How does a protein grip a surface where charged and greasy side chains lie side by side? The target, a RelE/StbE replicon stabilization toxin from the PVC group, offers a helical face and an adjoining strand where lysines and acidic residues mingle with leucines and isoleucines. A binder must cover the hydrocarbon without stranding a charge away from water or a partner. Here the binder is a nanobody. All structures and binding effects below are computed, not observed.

Target sequence: MIKKYNIEIKRSAEKEIKKLNKSELKRVLKKIDDLSTNPKGHDSIKLSNKNEYRVRVGKYRILYEILDQTFTIVVVKVGHRKNVYDF

Starting nanobody: QVQLQESGGGLVQAGGSLRLSCAASGYTKGIRVMGWYRQAPGKEREFVAAIYQNLYDEYADSVKGRFTISRDNAKNTVYLQMNSLKPEDTAVYYCAAFVGFTLSDAYWGQGTQVTVSS

Computed backbone of the complex, before any changes:
Amino acid sequence: MIKKYNIEIKRSAEKEIKKLNKSELKRVLKKIDDLSTNPKGHDSIKLSNKNEYRVRVGKYRILYEILDQTFTIVVVKVGHRKNVYDF
Amino acid sequence: QVQLQESGGGLVQAGGSLRLSCAASGYTKGIRVMGWYRQAPGKEREFVAAIYQNLYDEYADSVKGRFTISRDNAKNTVYLQMNSLKPEDTAVYYCAAFVGFTLSDAYWGQGTQVTVSS
């Protein structure tokens, strides 16, 4: 049985997602959902200075944390690829 | 298991309004999409509206501008505000809940009748 992670989206990330147009928003949300069954796929990059991961969706990057004890993914930031690295 | 209970259906005159509600109970933690479908007699069930948490909504073309979907995540309840109702909106309205965007894992309510008289 494949483990399925719960998805939590921080309020700051929700605000970023709401700014996307509908097609981009749908693509980003679908990628977030896919993380629930594949949180560390080949397109995921672990950030060396933090317990965070990053994936790409078109022009955008999704930063998330994986909380293995509670089987929870916390989406921390969604933004244009060149802005996500600045936080 | 998730149980869905619709309410708010009934008989209304053309041009009138109704507000449907659907409460989800049971193991709801994985449900991110809730929505509404409808089925008129002799027709296939058709999409009406859906909402991903409270971030993203979609509507069938036939109801855009007249219907509004909203969701109270704390209550696991979705609402469909139906304005400017037409006889063509007459159908059984079904609440649906999905784990993500995958329709094959959907939960369905038993439906609530909406009848719009001319």

Numbering runs sequentially along each chain, without an antibody scheme. Every substitution is in the nanobody, and each variant is compared with the baseline, the best design so far.

Problem: Tyr56, in the nanobody's CDR2, packs against target Lys22, Leu25, Lys26 and Leu29. Is the Y56H variant a tighter or a looser binder than the baseline?

Solution: Looser, by prediction, and it has no reliable bound position. Histidine is smaller and more polar, so in this starting arrangement it may cover the leucines and lysine stems less well.

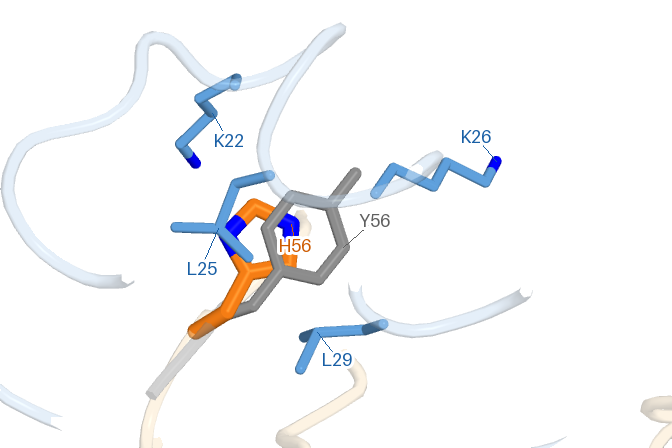
Y56H overlaid on the baseline pose near target Lys22, Leu25, Lys26 and Leu29, with the old side chain gray, the new one orange and target residues blue. Here and below, any dashes link polar atoms that lie close in one sampled model; the text follows the consensus of the predictions, so the two can differ.

Problem: Leu55, also in CDR2, rests on target Glu14 and Lys18. If the baseline acquires L55N, which way would binding move?

Solution: Downward, most likely, and the modelled placement becomes uncertain. Even charged residues have hydrocarbon stems, which leucine probably covers better than a short, polar asparagine can.

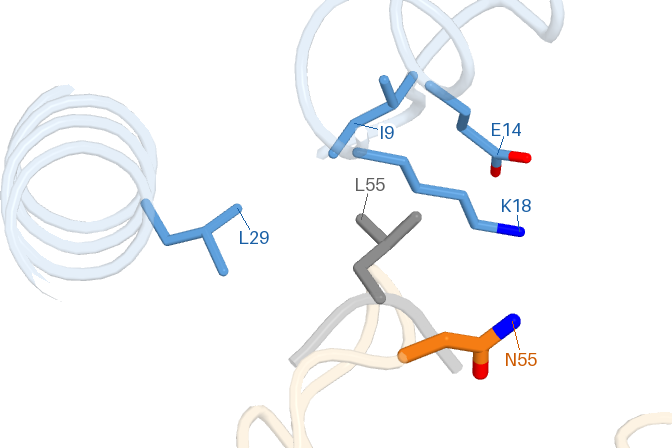
L55N overlaid on the baseline pose near target Glu14, Lys18 and Leu29.

Problem: Besides Leu55 on target Glu14 and Lys18, the nanobody's CDR3 has Gly100 grazing target Asp33 and Phe101 against target Leu29 and Asp33. Is L55P/G100A/F101Y an improvement?

Solution: No, it is a predicted step backward, with no dependable pose. Proline constrains the backbone and tyrosine adds a hydroxyl to accommodate, but the three substitutions cannot be judged separately.

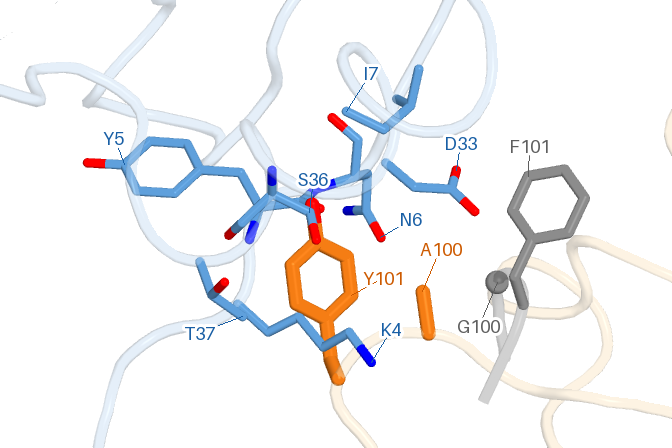
G100A and F101Y overlaid on the baseline pose near target Ile7, Asp33 and Ser36.

Problem: Tyr27, in CDR1, has no lasting target contact, while Tyr56 lies across target Lys22, Leu25, Lys26 and Leu29. Would Y27S/Y56E be preferred over the baseline?

Solution: No, the baseline is expected to bind better, and the variant's placement is unresolved. Glutamate might complement the lysines but covers leucines poorly; the serine could also contribute.

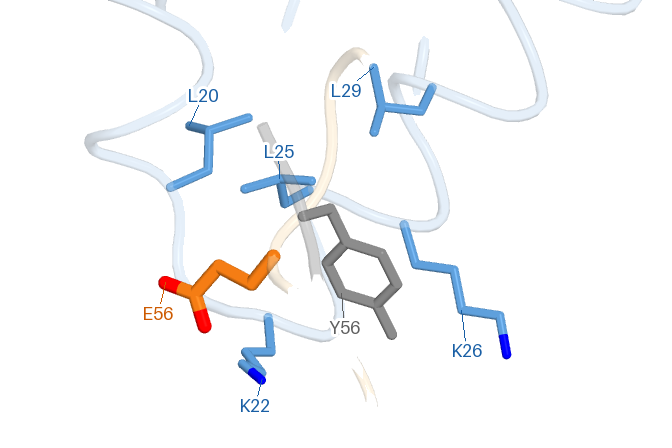
Y56E overlaid on the baseline pose near target Lys22, Leu25, Lys26 and Leu29.

Problem: Val99, in CDR3, makes no consistent contact with the target. Is V99L a tighter or a looser binder?

Solution: Tighter, as computed. Leu99 packs against target Lys4, so its extra carbon plausibly gives it the reach to meet the lysine's stem. V99L joins the baseline.

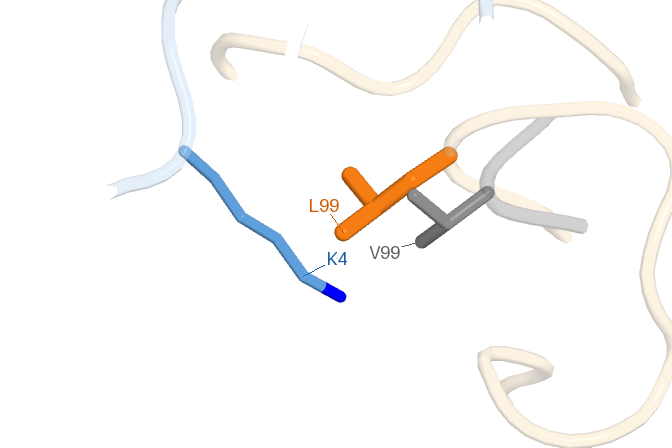
V99L beside target Lys4.

Problem: Arg32, in CDR1, packs on target Ile7 and forms a salt bridge with target Asp33. Leu55 now touches target Glu14, Lys18 and Leu29, and Tyr56 keeps its helical patch. With R32Y/L55N/Y56G, which way would binding move?

Solution: Sharply downward in the prediction, leaving no credible pose. A charge pair and much nonpolar surface go together, and L55N has already fared poorly alone.

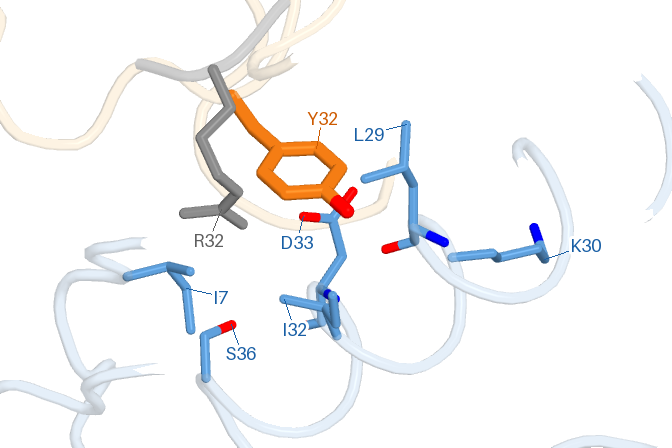
R32Y overlaid on the baseline pose near target Ile7, Asp33 and Ser36.

Problem: Glu58, in CDR2, pairs with target Lys26. Gly100 brushes target Asp33, and Phe101 now sits against target Lys26, Leu29 and Lys30. Is E58Y/G100H/F101R an improvement?

Solution: No, it is a large predicted step backward, and no position is convincing. Removing an acid and adding arginine near target lysines could turn attraction into repulsion, although histidine's bulk may also matter.

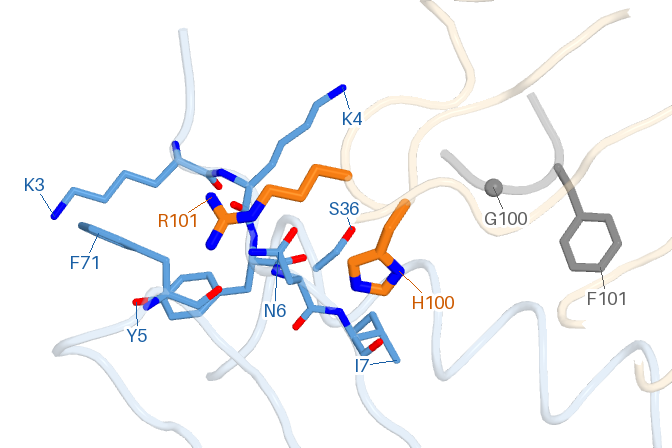
G100H and F101R overlaid on the baseline pose near target Lys4, Asn6 and Ile7.

Problem: Arg32 meets target Ile7 and Asp33, while Tyr52, in CDR2, packs on target Leu29 and Asp33 and hydrogen-bonds to the latter. Would R32K/Y52P be preferred?

Solution: No, the baseline is predicted to bind far better, and the variant cannot be placed reliably. Lysine keeps the charge but lacks arginine's broad hydrogen-bonding head, while proline removes both ring and hydroxyl. Either could be responsible.

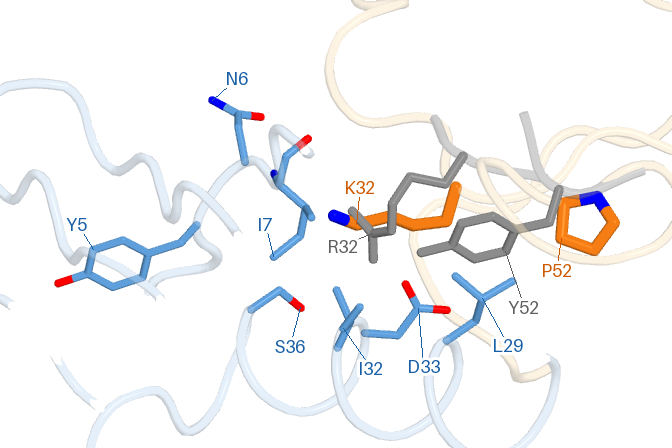
R32K and Y52P overlaid on the baseline pose near target Ile7, Leu29 and Asp33.

Problem: Tyr27 still lacks a stable partner, whereas Tyr56 and Phe101 both cover target Lys26 and Leu29, among other residues. Is Y27H/Y56E/F101K tighter or looser?

Solution: Much looser, by prediction, with no settled pose. Two aromatic rings beside the same target leucine become charges, which probably suits that patch badly, though no substitution is tested alone.

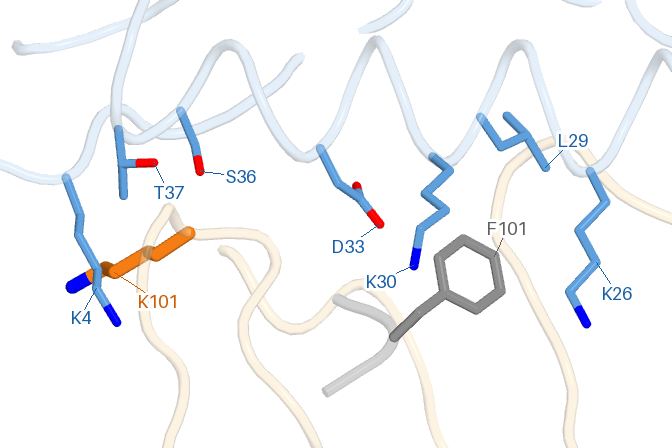
F101K overlaid on the baseline pose near target Lys26, Leu29, Lys30 and Asp33.

Problem: Tyr27 remains unpaired and Arg32 engages target Ile7 and Asp33. Asp57, in CDR2, holds target Lys22 through a salt bridge and a backbone hydrogen bond. With Y27N/R32Q/D57E, which way would binding move?

Solution: Far downward, most likely, and the computed pose is unreliable. Neutral glutamine cannot form the salt bridge, and the longer acid may fit differently; their shares are unknown.

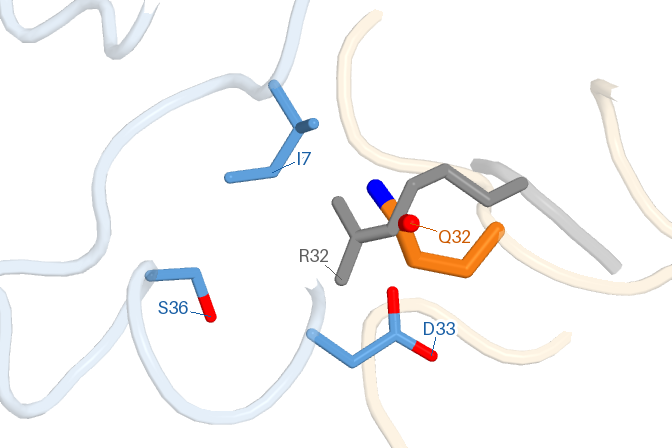
R32Q overlaid on the baseline pose near target Ile7, Asp33 and Ser36.

Problem: Tyr56 spans target Lys22, Leu25, Lys26 and Leu29, Asp57 pairs with target Lys22, and Leu99 leans on target Lys4. Is Y56D/D57E/L99R an improvement?

Solution: No, it is a major predicted setback, without a trustworthy pose. An acid beside leucines and an arginine beside a lysine are both plausible liabilities.

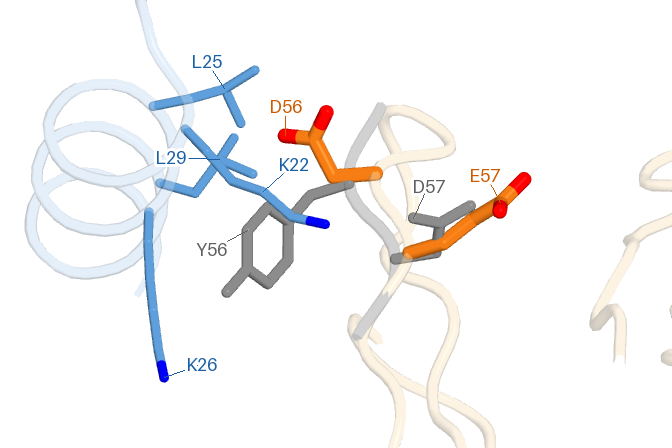
Y56D and D57E overlaid on the baseline pose near target Lys22, Leu25, Lys26 and Leu29.

Problem: Arg32 contacts target Ile7 and Asp33, and Leu55 contacts target Glu14, Lys18 and Leu29. Would R32K/L55Q be preferred?

Solution: No, the baseline is expected to bind much better, and the variant's position is uncertain. Both R32K variants fare badly, hinting that charge alone is insufficient, but polar glutamine at 55 could also explain this result.

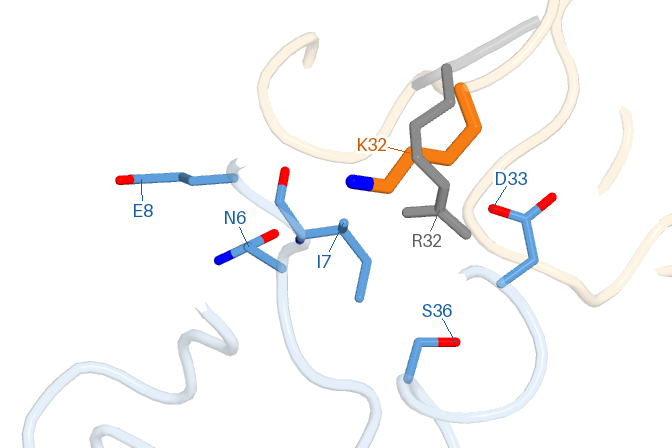
R32K overlaid on the baseline pose near target Ile7, Asp33 and Ser36.

Problem: In CDR3, Gly100 only skims target Asp33, and Ala106 has no regular target contact. Is G100T/A106G tighter or looser?

Solution: Much tighter, as computed. Thr100 merely grazes target Lys4 and Asp33, and Gly106 has no steady partner, so their own contacts do not explain the gain. Elsewhere, hydrogen bonds appear from nanobody Tyr27 to target Asn6, from Arg32 to target Ser36, and between Asn54 and target Lys18 through the backbone. Tyr52 lets go of target Leu29 and Asp33. A reshaped CDR3 may reseat the whole nanobody. Both substitutions join the baseline.

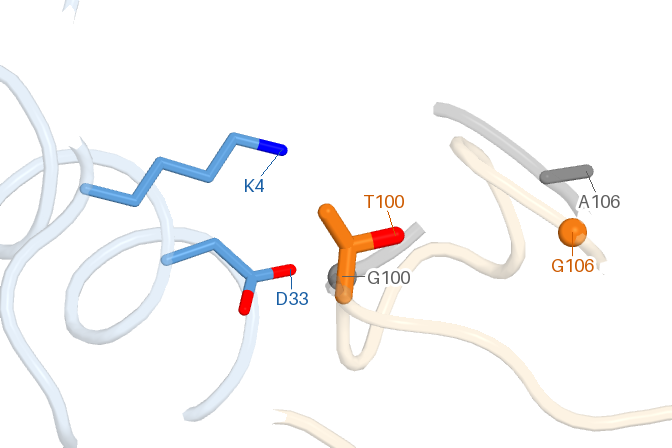
G100T and A106G with target Lys4 and Asp33.

Problem: Phe101 now packs on target Leu29 and Asp33, with a backbone hydrogen bond to Asp33. If the baseline acquires F101N, which way would binding move?

Solution: Steeply downward, by prediction, with no secure pose. A small amide probably cannot replace the broad nonpolar ring against the target leucine.

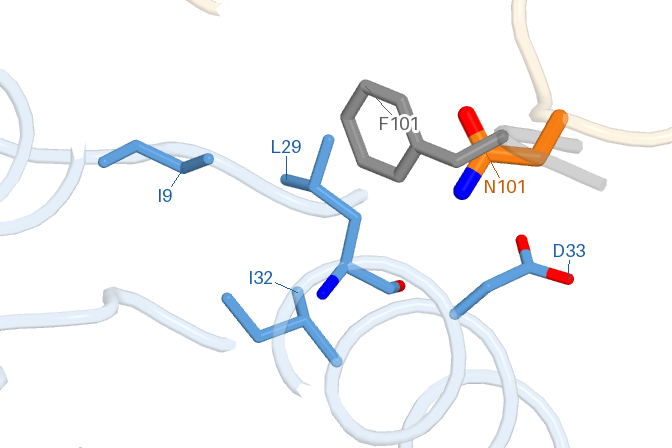
F101N near target Ile9, Leu29, Ile32 and Asp33.

Problem: The same Phe101 lies against target Leu29 and Asp33. Is F101L an improvement?

Solution: No, it is a big predicted step backward, again without a dependable placement. Leucine is hydrophobic too, so the site seems to need phenylalanine's size or flat shape as well.

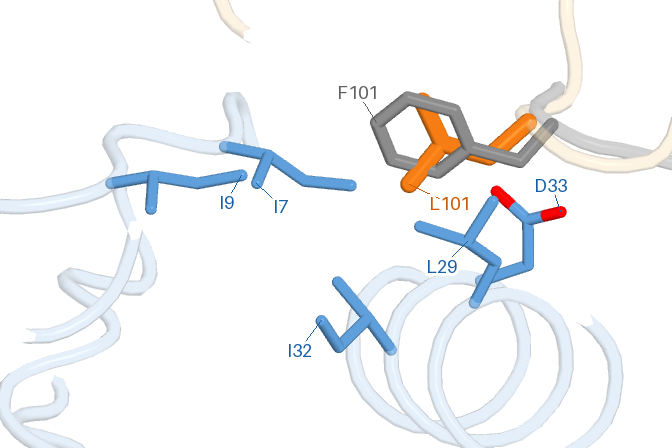
F101L near target Ile7, Ile9, Leu29, Ile32 and Asp33.

Problem: Tyr27 now hydrogen-bonds to target Asn6. Would Y27I be preferred?

Solution: No; neither is predicted to bind appreciably better. Ile27 has no lasting contact, but nanobody Lys29 settles against target Asn6 and Glu58 gains a salt bridge to target Lys22. The lost bond seems dispensable or compensated. The baseline keeps Tyr27.

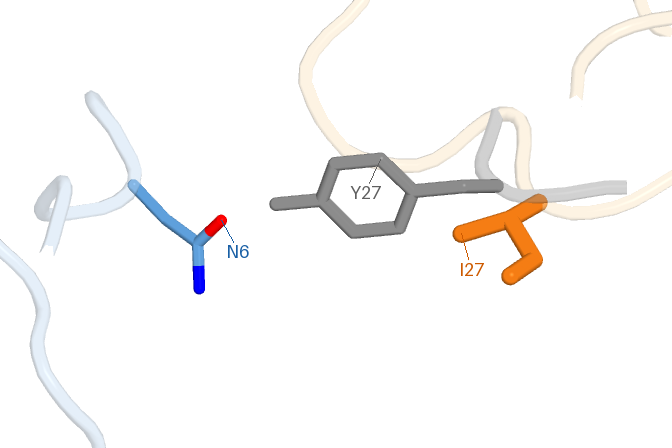
Y27I near target Asn6.

Problem: Tyr56 now packs only on target Leu25. In CDR3, Leu103 has no steady contact and Asp105 just reaches target Lys4. Is Y56H/L103M/D105E tighter or looser?

Solution: Tighter, the prediction says. His56 keeps the contact with target Leu25, Met103 stays unengaged, and Glu105 forms a salt bridge with target Lys4. Tyr52 gains a hydrogen bond to target Lys26 and packing on target Leu29, Glu58 pairs with target Lys22, and Thr102 loses a hydrogen bond to target Asp33. Glutamate's extra reach is a plausible cause, though not isolated. Y56H, unfavorable alone earlier, may be tolerated now that this position covers less surface. All three join the baseline.

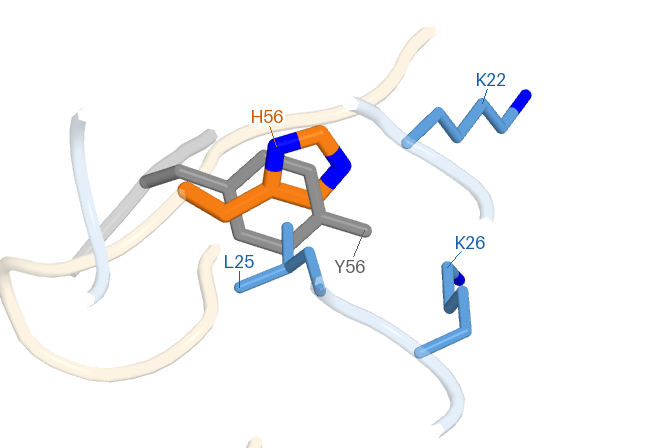
Y56H near target Lys22, Leu25 and Lys26.

Problem: Arg32 pairs with target Asp33 and hydrogen-bonds to target Ser36 and the backbone of target Tyr5. Asn54 has a backbone hydrogen bond with target Lys18, and Leu55 packs on target Glu14 and Ile17. With R32I/N54K/L55F, which way would binding move?

Solution: Strongly downward, most likely. Ile32 only brushes target Ile7 and Asp33, and Lys54 scarcely meets target Lys18. Phe55 extends its packing to target Lys18 and Leu29, and Thr102 regains its bond to target Asp33, but the Tyr52 bond to target Lys26 and the Glu58 bridge to target Lys22 disappear. The added packing apparently cannot repay the lost polar interactions.

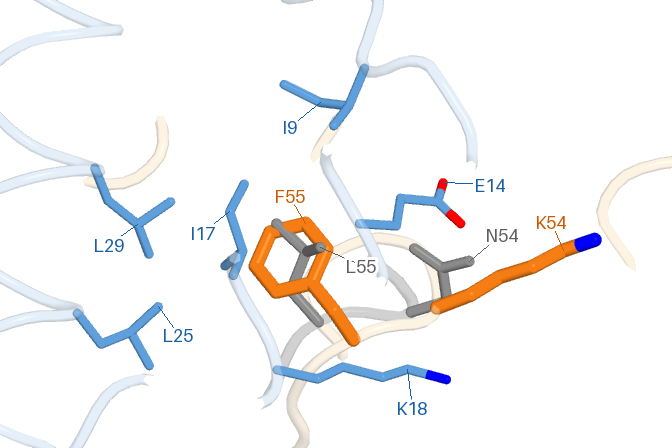
N54K and L55F near target Glu14, Ile17, Lys18 and Leu29.

Problem: Thr102, in CDR3, packs on target Lys30 and has a backbone hydrogen bond with target Asp33. Is T102G an improvement?

Solution: No, it is a predicted step backward. Gly102 keeps the backbone bond but loses the packing, suggesting that the side chain matters; glycine may also loosen the loop.

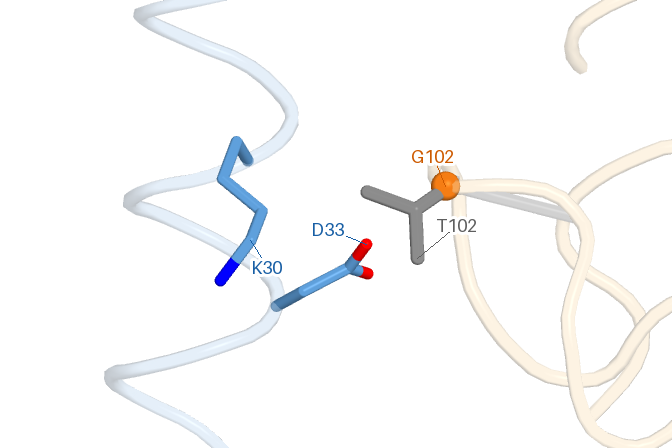
T102G near target Lys30 and Asp33.

The best design overall carries Y56H/V99L/G100T/L103M/D105E/A106G. It is predicted to bind far better than the starting nanobody, with a confidently modelled interface.

Final nanobody: QVQLQESGGGLVQAGGSLRLSCAASGYTKGIRVMGWYRQAPGKEREFVAAIYQNLHDEYADSVKGRFTISRDNAKNTVYLQMNSLKPEDTAVYYCAAFLTFTMSEGYWGQGTQVTVSS

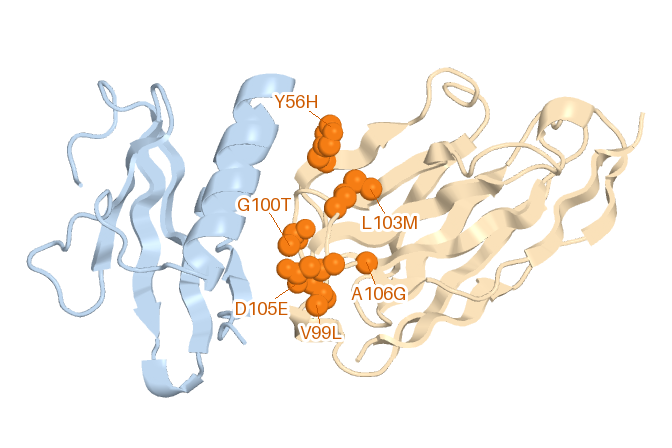
The whole final complex, with the target pale blue, the nanobody pale orange and side chains that differ from the start as orange spheres.

What does this target want from a binder? The predictions favor nonpolar cover for its helical face: nanobody Phe101 and Tyr52 on target Leu29, Leu55 on target Glu14 and Ile17, a ring at 56 on target Leu25, and Thr102 on target Lys30. Single substitutions support Phe101 most strongly, and also Leu55, Thr102 and Leu99.

Around that packing, they favor matched polar partners: nanobody Arg32 for target Asp33, Ser36 and the Tyr5 backbone, Glu58 for target Lys22 and Lys26, and Glu105 for target Lys4. Evidence for these comes from combined substitutions, as it does for Thr100 and Gly106, which seem to act through loop shape. Position 27 is more forgiving, accepting isoleucine.

The predictions disfavor shrinking Phe101, making position 55 polar or stripping the side chain from 102. Variants that replace Arg32, put an acid at 56 or bring positive charge toward the target's lysines also fare poorly, though always alongside other changes.